The site on this cupin domain protein from Acetobacteraceae is made largely of loops, in which nonpolar side chains lie among acidic residues and backbone polar groups. A binder must cover the nonpolar surface without depriving those polar groups of hydrogen-bond partners.

Target sequence: MADSVRLAAADVAATPFVIPGAEGEFRIQVLNEDTARGVVTTIVHIPPGGRIPAHSHTKGAEMHYVLSGDLIDGGERLGPGAFLTHPAGMVHGPHESEGGAQVLTVQQWQSTDGDFDFHPA

Starting nanobody (VHH) sequence: DVQLVESGGGLVQAGGSLRLSCAASGFTFSKSVMYWGRQAPGKGREWVSGIDYDGSYTAYASSVKGRFTISRDNAKNTLYLQMNNLKPEDTALYYCAKAKGGLPSSAYWGQGTQVTVSS

Folding the sequences together gives this model.
């Protein structure tokens, strides 16, 4: 039986996050894993000058909400409070940041065979 | 089933080097993001390093950057960690991990190999 989750992000360790083809040292804080739905909620830390190449996801849509800094998504500059979502199968990105960013992300990890659902374009 | 078997640990003096190996089976190794982690006695697990599918992107904890090198050989289904300039604080059980959905916190773990660094 699942229980309510209450935590402060400051209490969640930011760990190395490996993104195929990326430039820069990314970190991730995992806030919640909903295994029944295959959904993870995280804060991704994009370093200054960081870049994630254009890619797609097959298991579901992703959601981003900019908490701080600048997120450049496919050339479109987004600041704190900006929201975006990309449907499954759609090639999107690159994701970049000039000054660094923290982005709340809700994303399906539904590679049930354990593969990362991240497919470079 | 995912199987991860670490080897190469041991006792080494400070300033020394070790190379850890992790033999992987039960999944498509070449399509998996892989990590090394470690756990000192009485402490929580600490993520050490990660590597993408072909080794072109690597990440390191600040405490080991410049000293440790992660690599992989997809033809041999083997993950490696080259550890140089070892310090007593590197003493820990080292384990390889297959990231579940790319997440370091949600992973399949090996049993680990002990590294002990004496001063």

All structures and changes in binding were computed, and none was checked by experiment. Numbering is sequential along each chain and follows no antibody scheme. Mutations were made in the binder, each time on the parent, meaning the best design so far.

## Variant 1: K100F

With K100F in CDR3, computed binding went up. The lysine had only grazed target G114, whereas the phenylalanine packed against target T35, Q110 and G114, probably because a rigid ring covered these loops better than a flexible, charged chain. Elsewhere, binder A59 gained packing on target P16, and binder Y60 a backbone hydrogen bond to target R27. Hydrogen bonds from binder Y53 to the target F118 backbone and binder S106 to target E33 were lost. This variant became the parent.

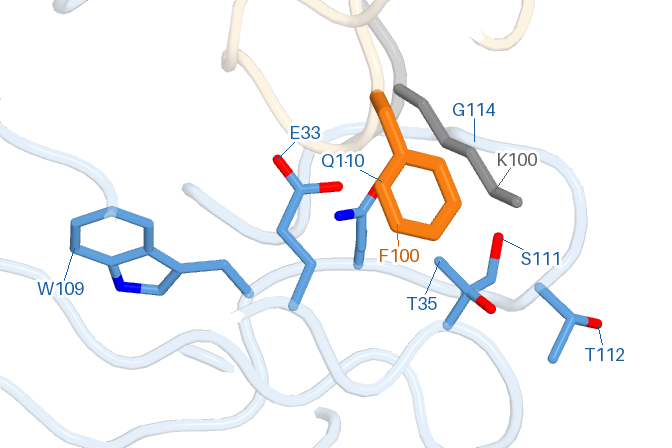
K100F near target T35, Q110 and G114, with the old side chain gray, the new one orange and target residues blue. In every panel, a dashed line is a polar contact in that particular model; the text goes by what most predictions agree on, which may be fewer bonds.

## Variant 2: Y35L and F100S

Y35L with F100S sent computed binding far down. In CDR1, Y35 had packed on target V18 and hydrogen-bonded to its backbone. A leucine side chain cannot make that bond, and serine offers little of F100's packing surface. No reliable pose emerged, and either loss could have been responsible.

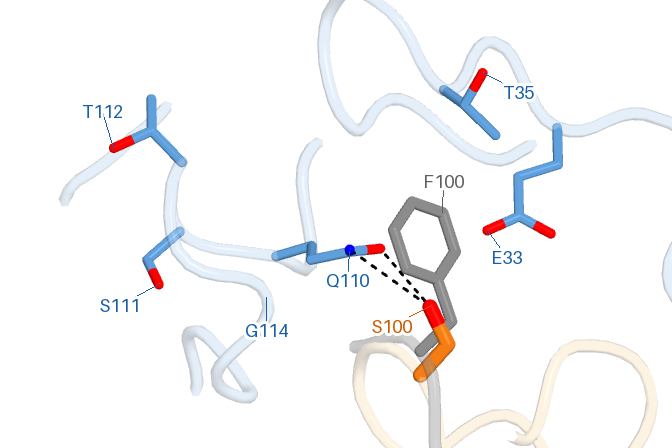
F100S beside target T35, Q110 and G114.

## Variant 3: Y57F and Y108F

Computed binding went down sharply with Y57F and Y108F. In CDR2, Y57 had rested against target V18, I19 and A22 and hydrogen-bonded to the target G24 backbone, while Y108 in CDR3 only brushed target T112. Both mutations removed a hydroxyl, but without a dependable pose the cause remained unclear.

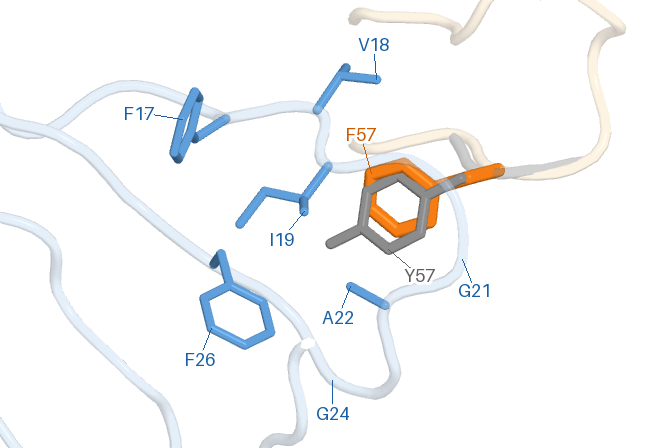
Y57F, overlaid on the parent's pose, near target V18, I19, A22 and G24.

## Variant 4: G50L

G50L in CDR2 drove computed binding steeply down. The glycine had made marginal contact with target V18, and there may have been no room for a branched side chain. The variant could not be placed confidently.

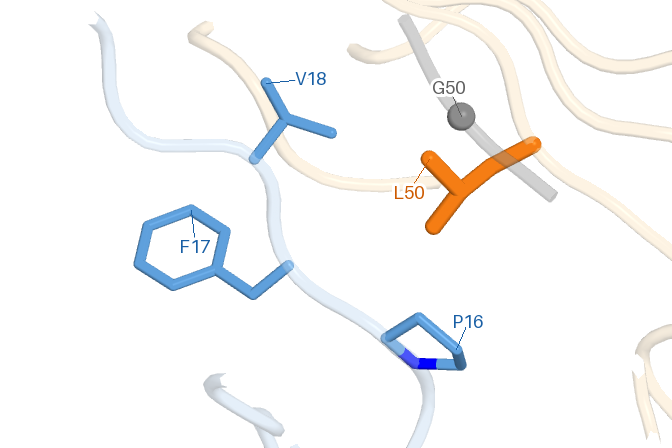
G50L next to target P16, F17 and V18.

## Variant 5: F100K and G101Y

When F100K was combined with G101Y, computed binding went far down. The reversion removed the ring that lay against target T35, Q110 and G114. The tyrosine added bulk at CDR3 residue G101, whose backbone had hydrogen-bonded to that of target G114. The new contacts were uncertain.

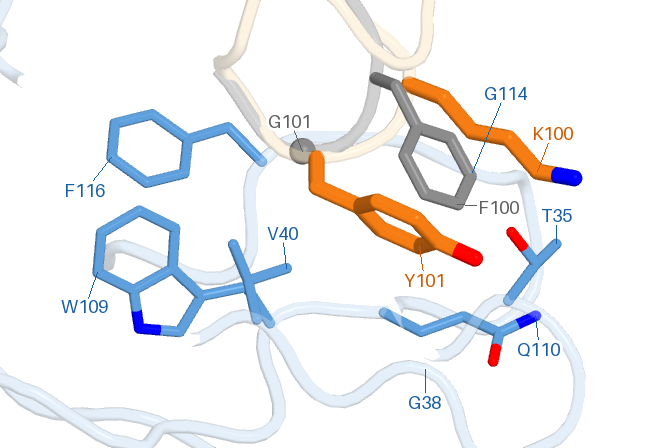
G101Y and F100K among target T35, W109, Q110 and G114.

## Variant 6: G101L

G101L alone brought computed binding down by a large margin, leaving no trustworthy pose. Glycine takes little space and adopts backbone angles that other residues resist, so leucine may have crowded or reshaped the loop where it had met target G114.

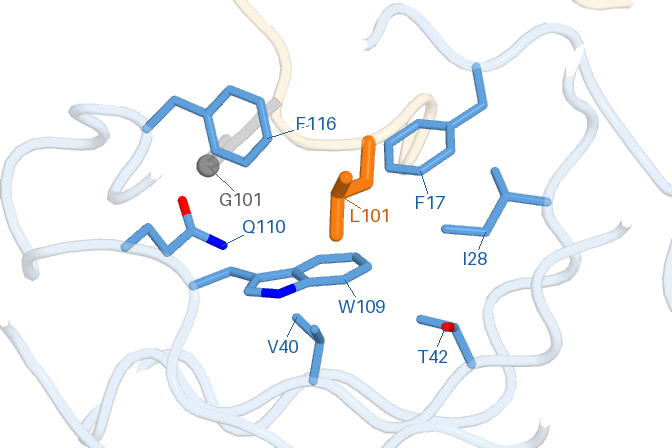
G101L, overlaid on the parent's pose, near target V40, W109 and F116.

## Variant 7: V33N and G102E

For V33N with G102E, computed binding went down heavily. V33 in CDR1 had packed on target V18, and G102 in CDR3 had lightly touched target F17, V18 and F116. An amide and a carboxylate would be costly to bury in this nonpolar patch, although no reliable structure showed where they went.

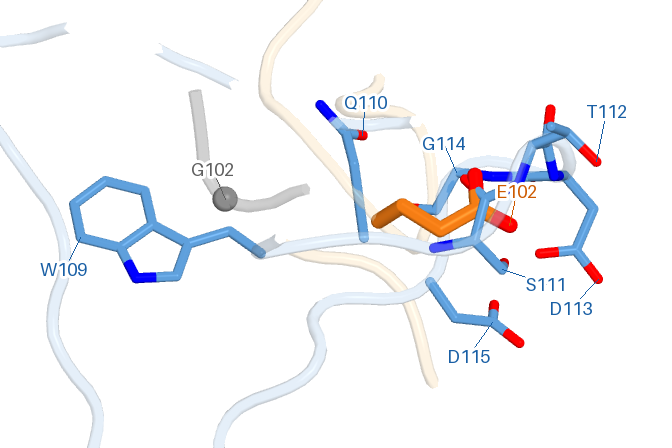
G102E, overlaid on the parent's pose, near target W109, D113, G114 and D115.

## Variant 8: G50M

Computed binding went far down with G50M, and the pose was unresolved. Flexible methionine fared as poorly as branched leucine, suggesting that size was the limitation beside target V18.

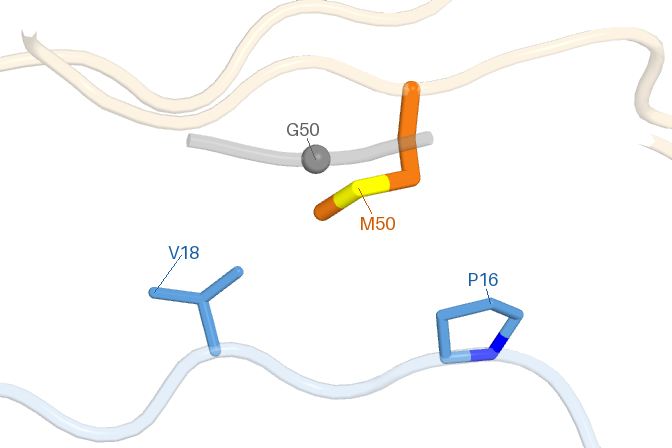
G50M beside target P16 and V18.

## Variant 9: V33A and S105R

The pair V33A and S105R took computed binding sharply down. Alanine shortened the side chain that had met target V18. In CDR3, S105 had barely reached target E33, and any attraction between arginine and that carboxylate did not rescue the variant. Its placement was too uncertain to interpret.

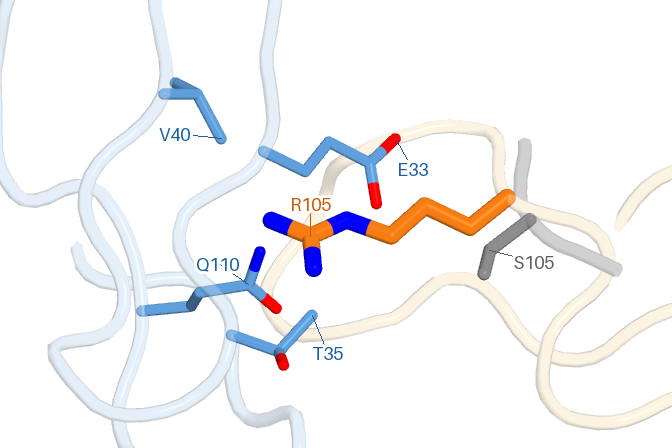
S105R, overlaid on the parent's pose, near target E33, T35 and V40.

## Variant 10: F100M and S105N

With F100M and S105N, computed binding went down greatly. Methionine kept nonpolar character but lacked the flat ring that had covered target T35, Q110 and G114, while asparagine enlarged the residue near target E33. No credible pose was obtained, and the two effects were not separated.

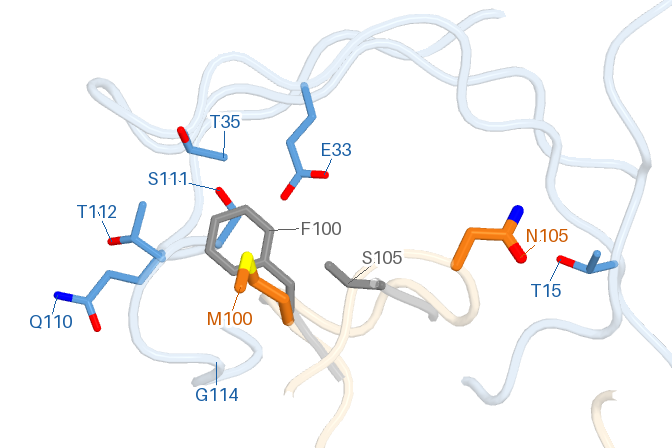
F100M and S105N with target E33, T35, Q110 and G114.

## Variant 11: I51F and L103M

I51F together with L103M pushed computed binding far down. L103 in CDR3 had sat against a hydrophobic cluster of target F17, V30, V40 and W109, whereas I51 in CDR2 only skimmed target V18. Methionine may have fitted the cluster poorly, or phenylalanine may have distorted CDR2; the modelled complex was too uncertain to tell.

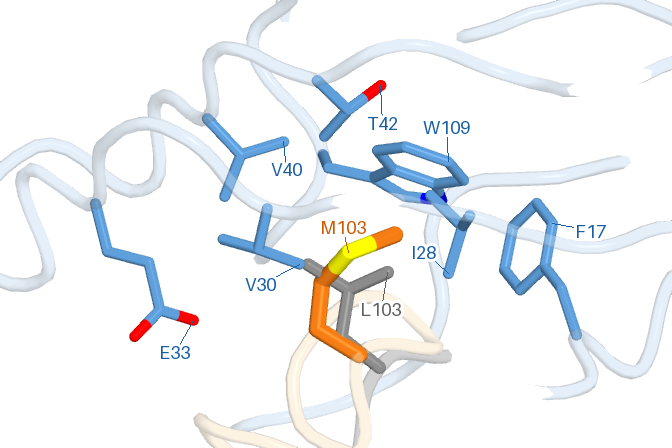
L103M among target F17, V30, V40 and W109.

## Variant 12: Y53D and L103G

Computed binding went steeply down for Y53D with L103G. Glycine removed the side chain that had engaged the same hydrophobic cluster, and aspartate put a charge where Y53 in CDR2 had lain against target P20. Lost nonpolar packing was a likely cause, though no dependable pose supported it.

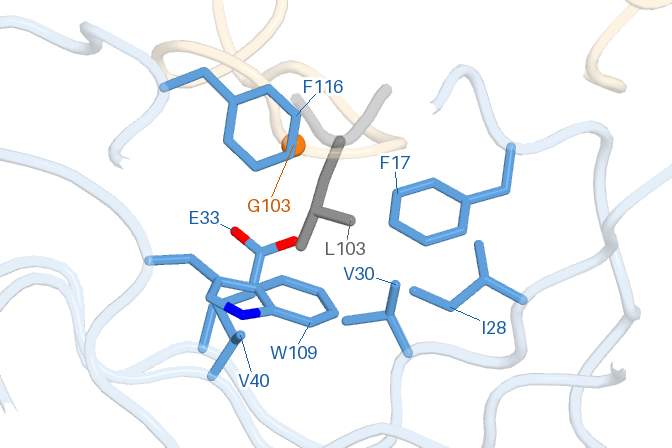
L103G, overlaid on the parent's pose, near target F17, V30, V40 and W109.

## Variant 13: Y57F and P104N

After Y57F and P104N, computed binding went far down, with no settled pose. Phenylalanine lacked the hydroxyl for bonding to target G24. P104 had scarcely touched target T15, but its ring may have held CDR3 in shape. Y57F was never tested alone, so its share was unknown.

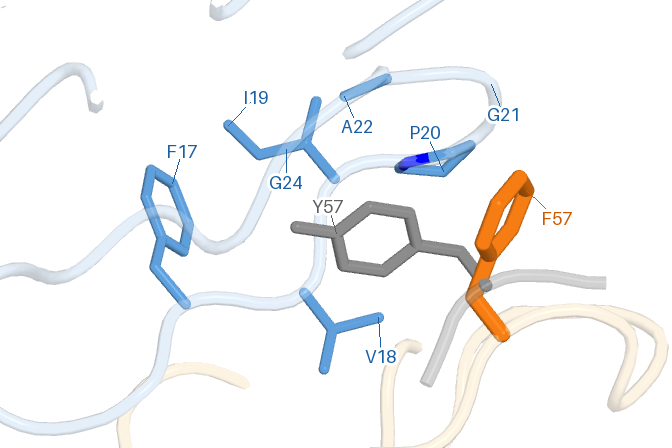
Y57F beside target V18, I19, A22 and G24.

## Variant 14: G101Y

On its own, G101Y sent computed binding sharply down, showing that the tyrosine was harmful even with F100 present. The pose was unreliable, but the result agreed with G101L in suggesting little tolerance for bulk near target G114.

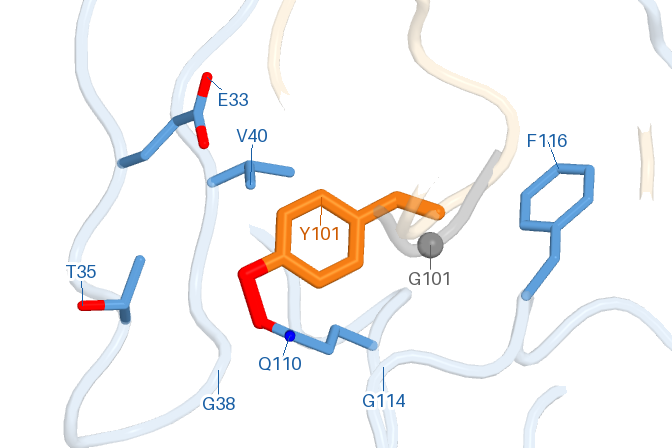
G101Y among target V40, Q110, G114 and F116.

## Variant 15: Y53F and G101N

Computed binding went down with Y53F and G101N. F53 still packed on target P20, and N101 kept the backbone hydrogen bond to target G114 while adding packing on target Q110 and G114. However, binder F100 lost target T35, binder Y60 lost its bond to target R27, and binder W47 replaced A59 against target P16. Asparagine seemed easier to accommodate than leucine or tyrosine, but the pair may have shifted the wider interface unfavorably.

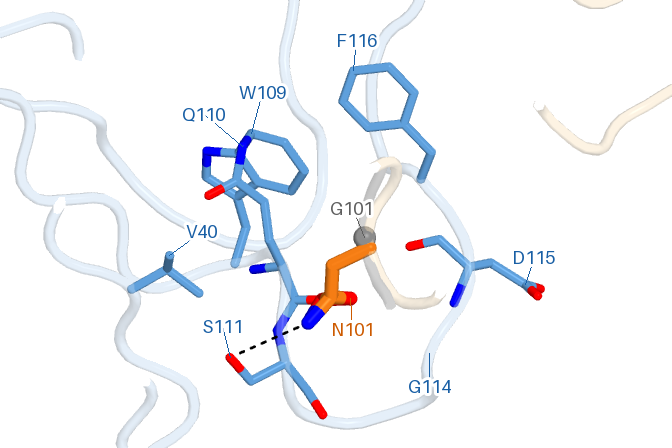
G101N next to target Q110, G114 and F116.

## Variant 16: V33I and Y57V

With V33I and Y57V, computed binding went up. I33, one carbon larger than valine, kept target V18 and also reached target P20 and F116. V57 packed on target V18 and P20, giving up the tyrosine's contacts with target I19, A22 and G24. The backbone bond between binder G101 and target G114 also disappeared. Better nonpolar packing plausibly outweighed the lost hydrogen bonds, although neither mutation could be credited alone. Both were carried into the new parent.

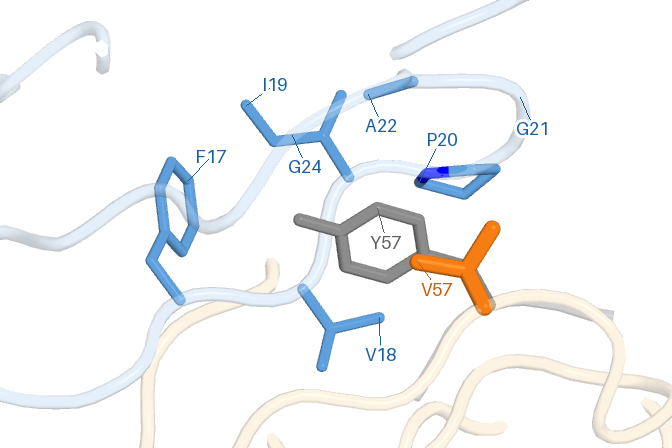
Y57V beside target V18, I19, P20 and G24.

## Variant 17: Y35W and Y53M

Y35W with Y53M brought computed binding far down. M53 still packed on target P20, but W35 made no stable target contact, forfeiting the tyrosine's packing and hydrogen bond at target V18. Binder W47 moved from target T15 to P16, and binder A59 and Y60 lost their contacts. Contacts gained by binder K98 and F100 with target G114 did not compensate. The loss at position 35 was the likelier cause, though it was not isolated.

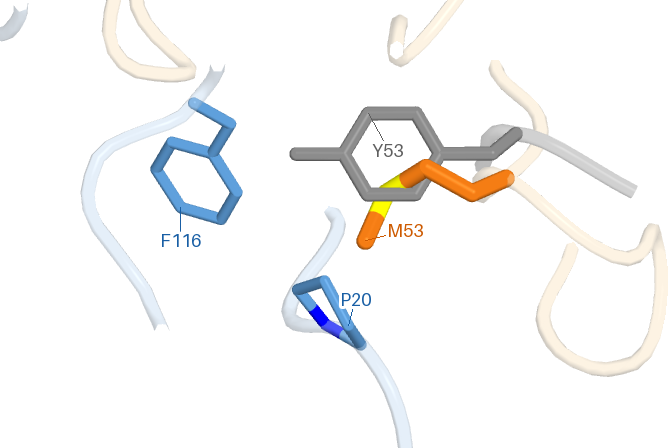
Y53M near target P20 and F116.

## The final design and the target's preferences

Variant 16, carrying K100F, V33I and Y57V, was the best overall. Its computed binding was far above that of the start, and its interface was predicted with moderate confidence.

Final sequence: DVQLVESGGGLVQAGGSLRLSCAASGFTFSKSIMYWGRQAPGKGREWVSGIDYDGSVTAYASSVKGRFTISRDNAKNTLYLQMNNLKPEDTALYYCAKAFGGLPSSAYWGQGTQVTVSS

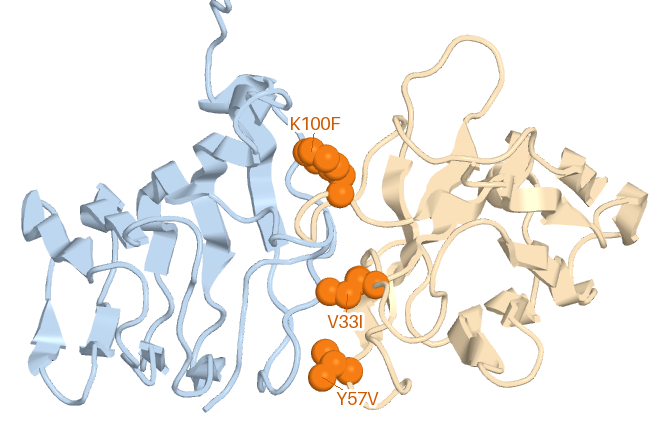
The final complex, with the target pale blue, the binder pale orange and side chains that differ from the start as orange spheres.

The predictions favored nonpolar coverage of target V18 and P20, supplied by the aliphatic binder residues I33 and V57 and the rings of Y35 and Y53, with Y35 also bonding to the target backbone. In CDR3, they favored an aromatic F100 against target Q110 and retained a leucine at 103 against target V30, E33, V40 and W109. Binder W47, A59 and Y60, and a salt bridge from binder K65 to target E25, completed the interface but were never varied.

The clearest changes to avoid were large side chains at binder G50 and G101, where single mutations sharply lowered computed binding. Paired mutations also argued, less directly, against replacing binder Y35 or putting small, polar or charged residues at the nonpolar contacts. Overall, the predictions favored close nonpolar fit, even at the cost of some hydrogen bonds.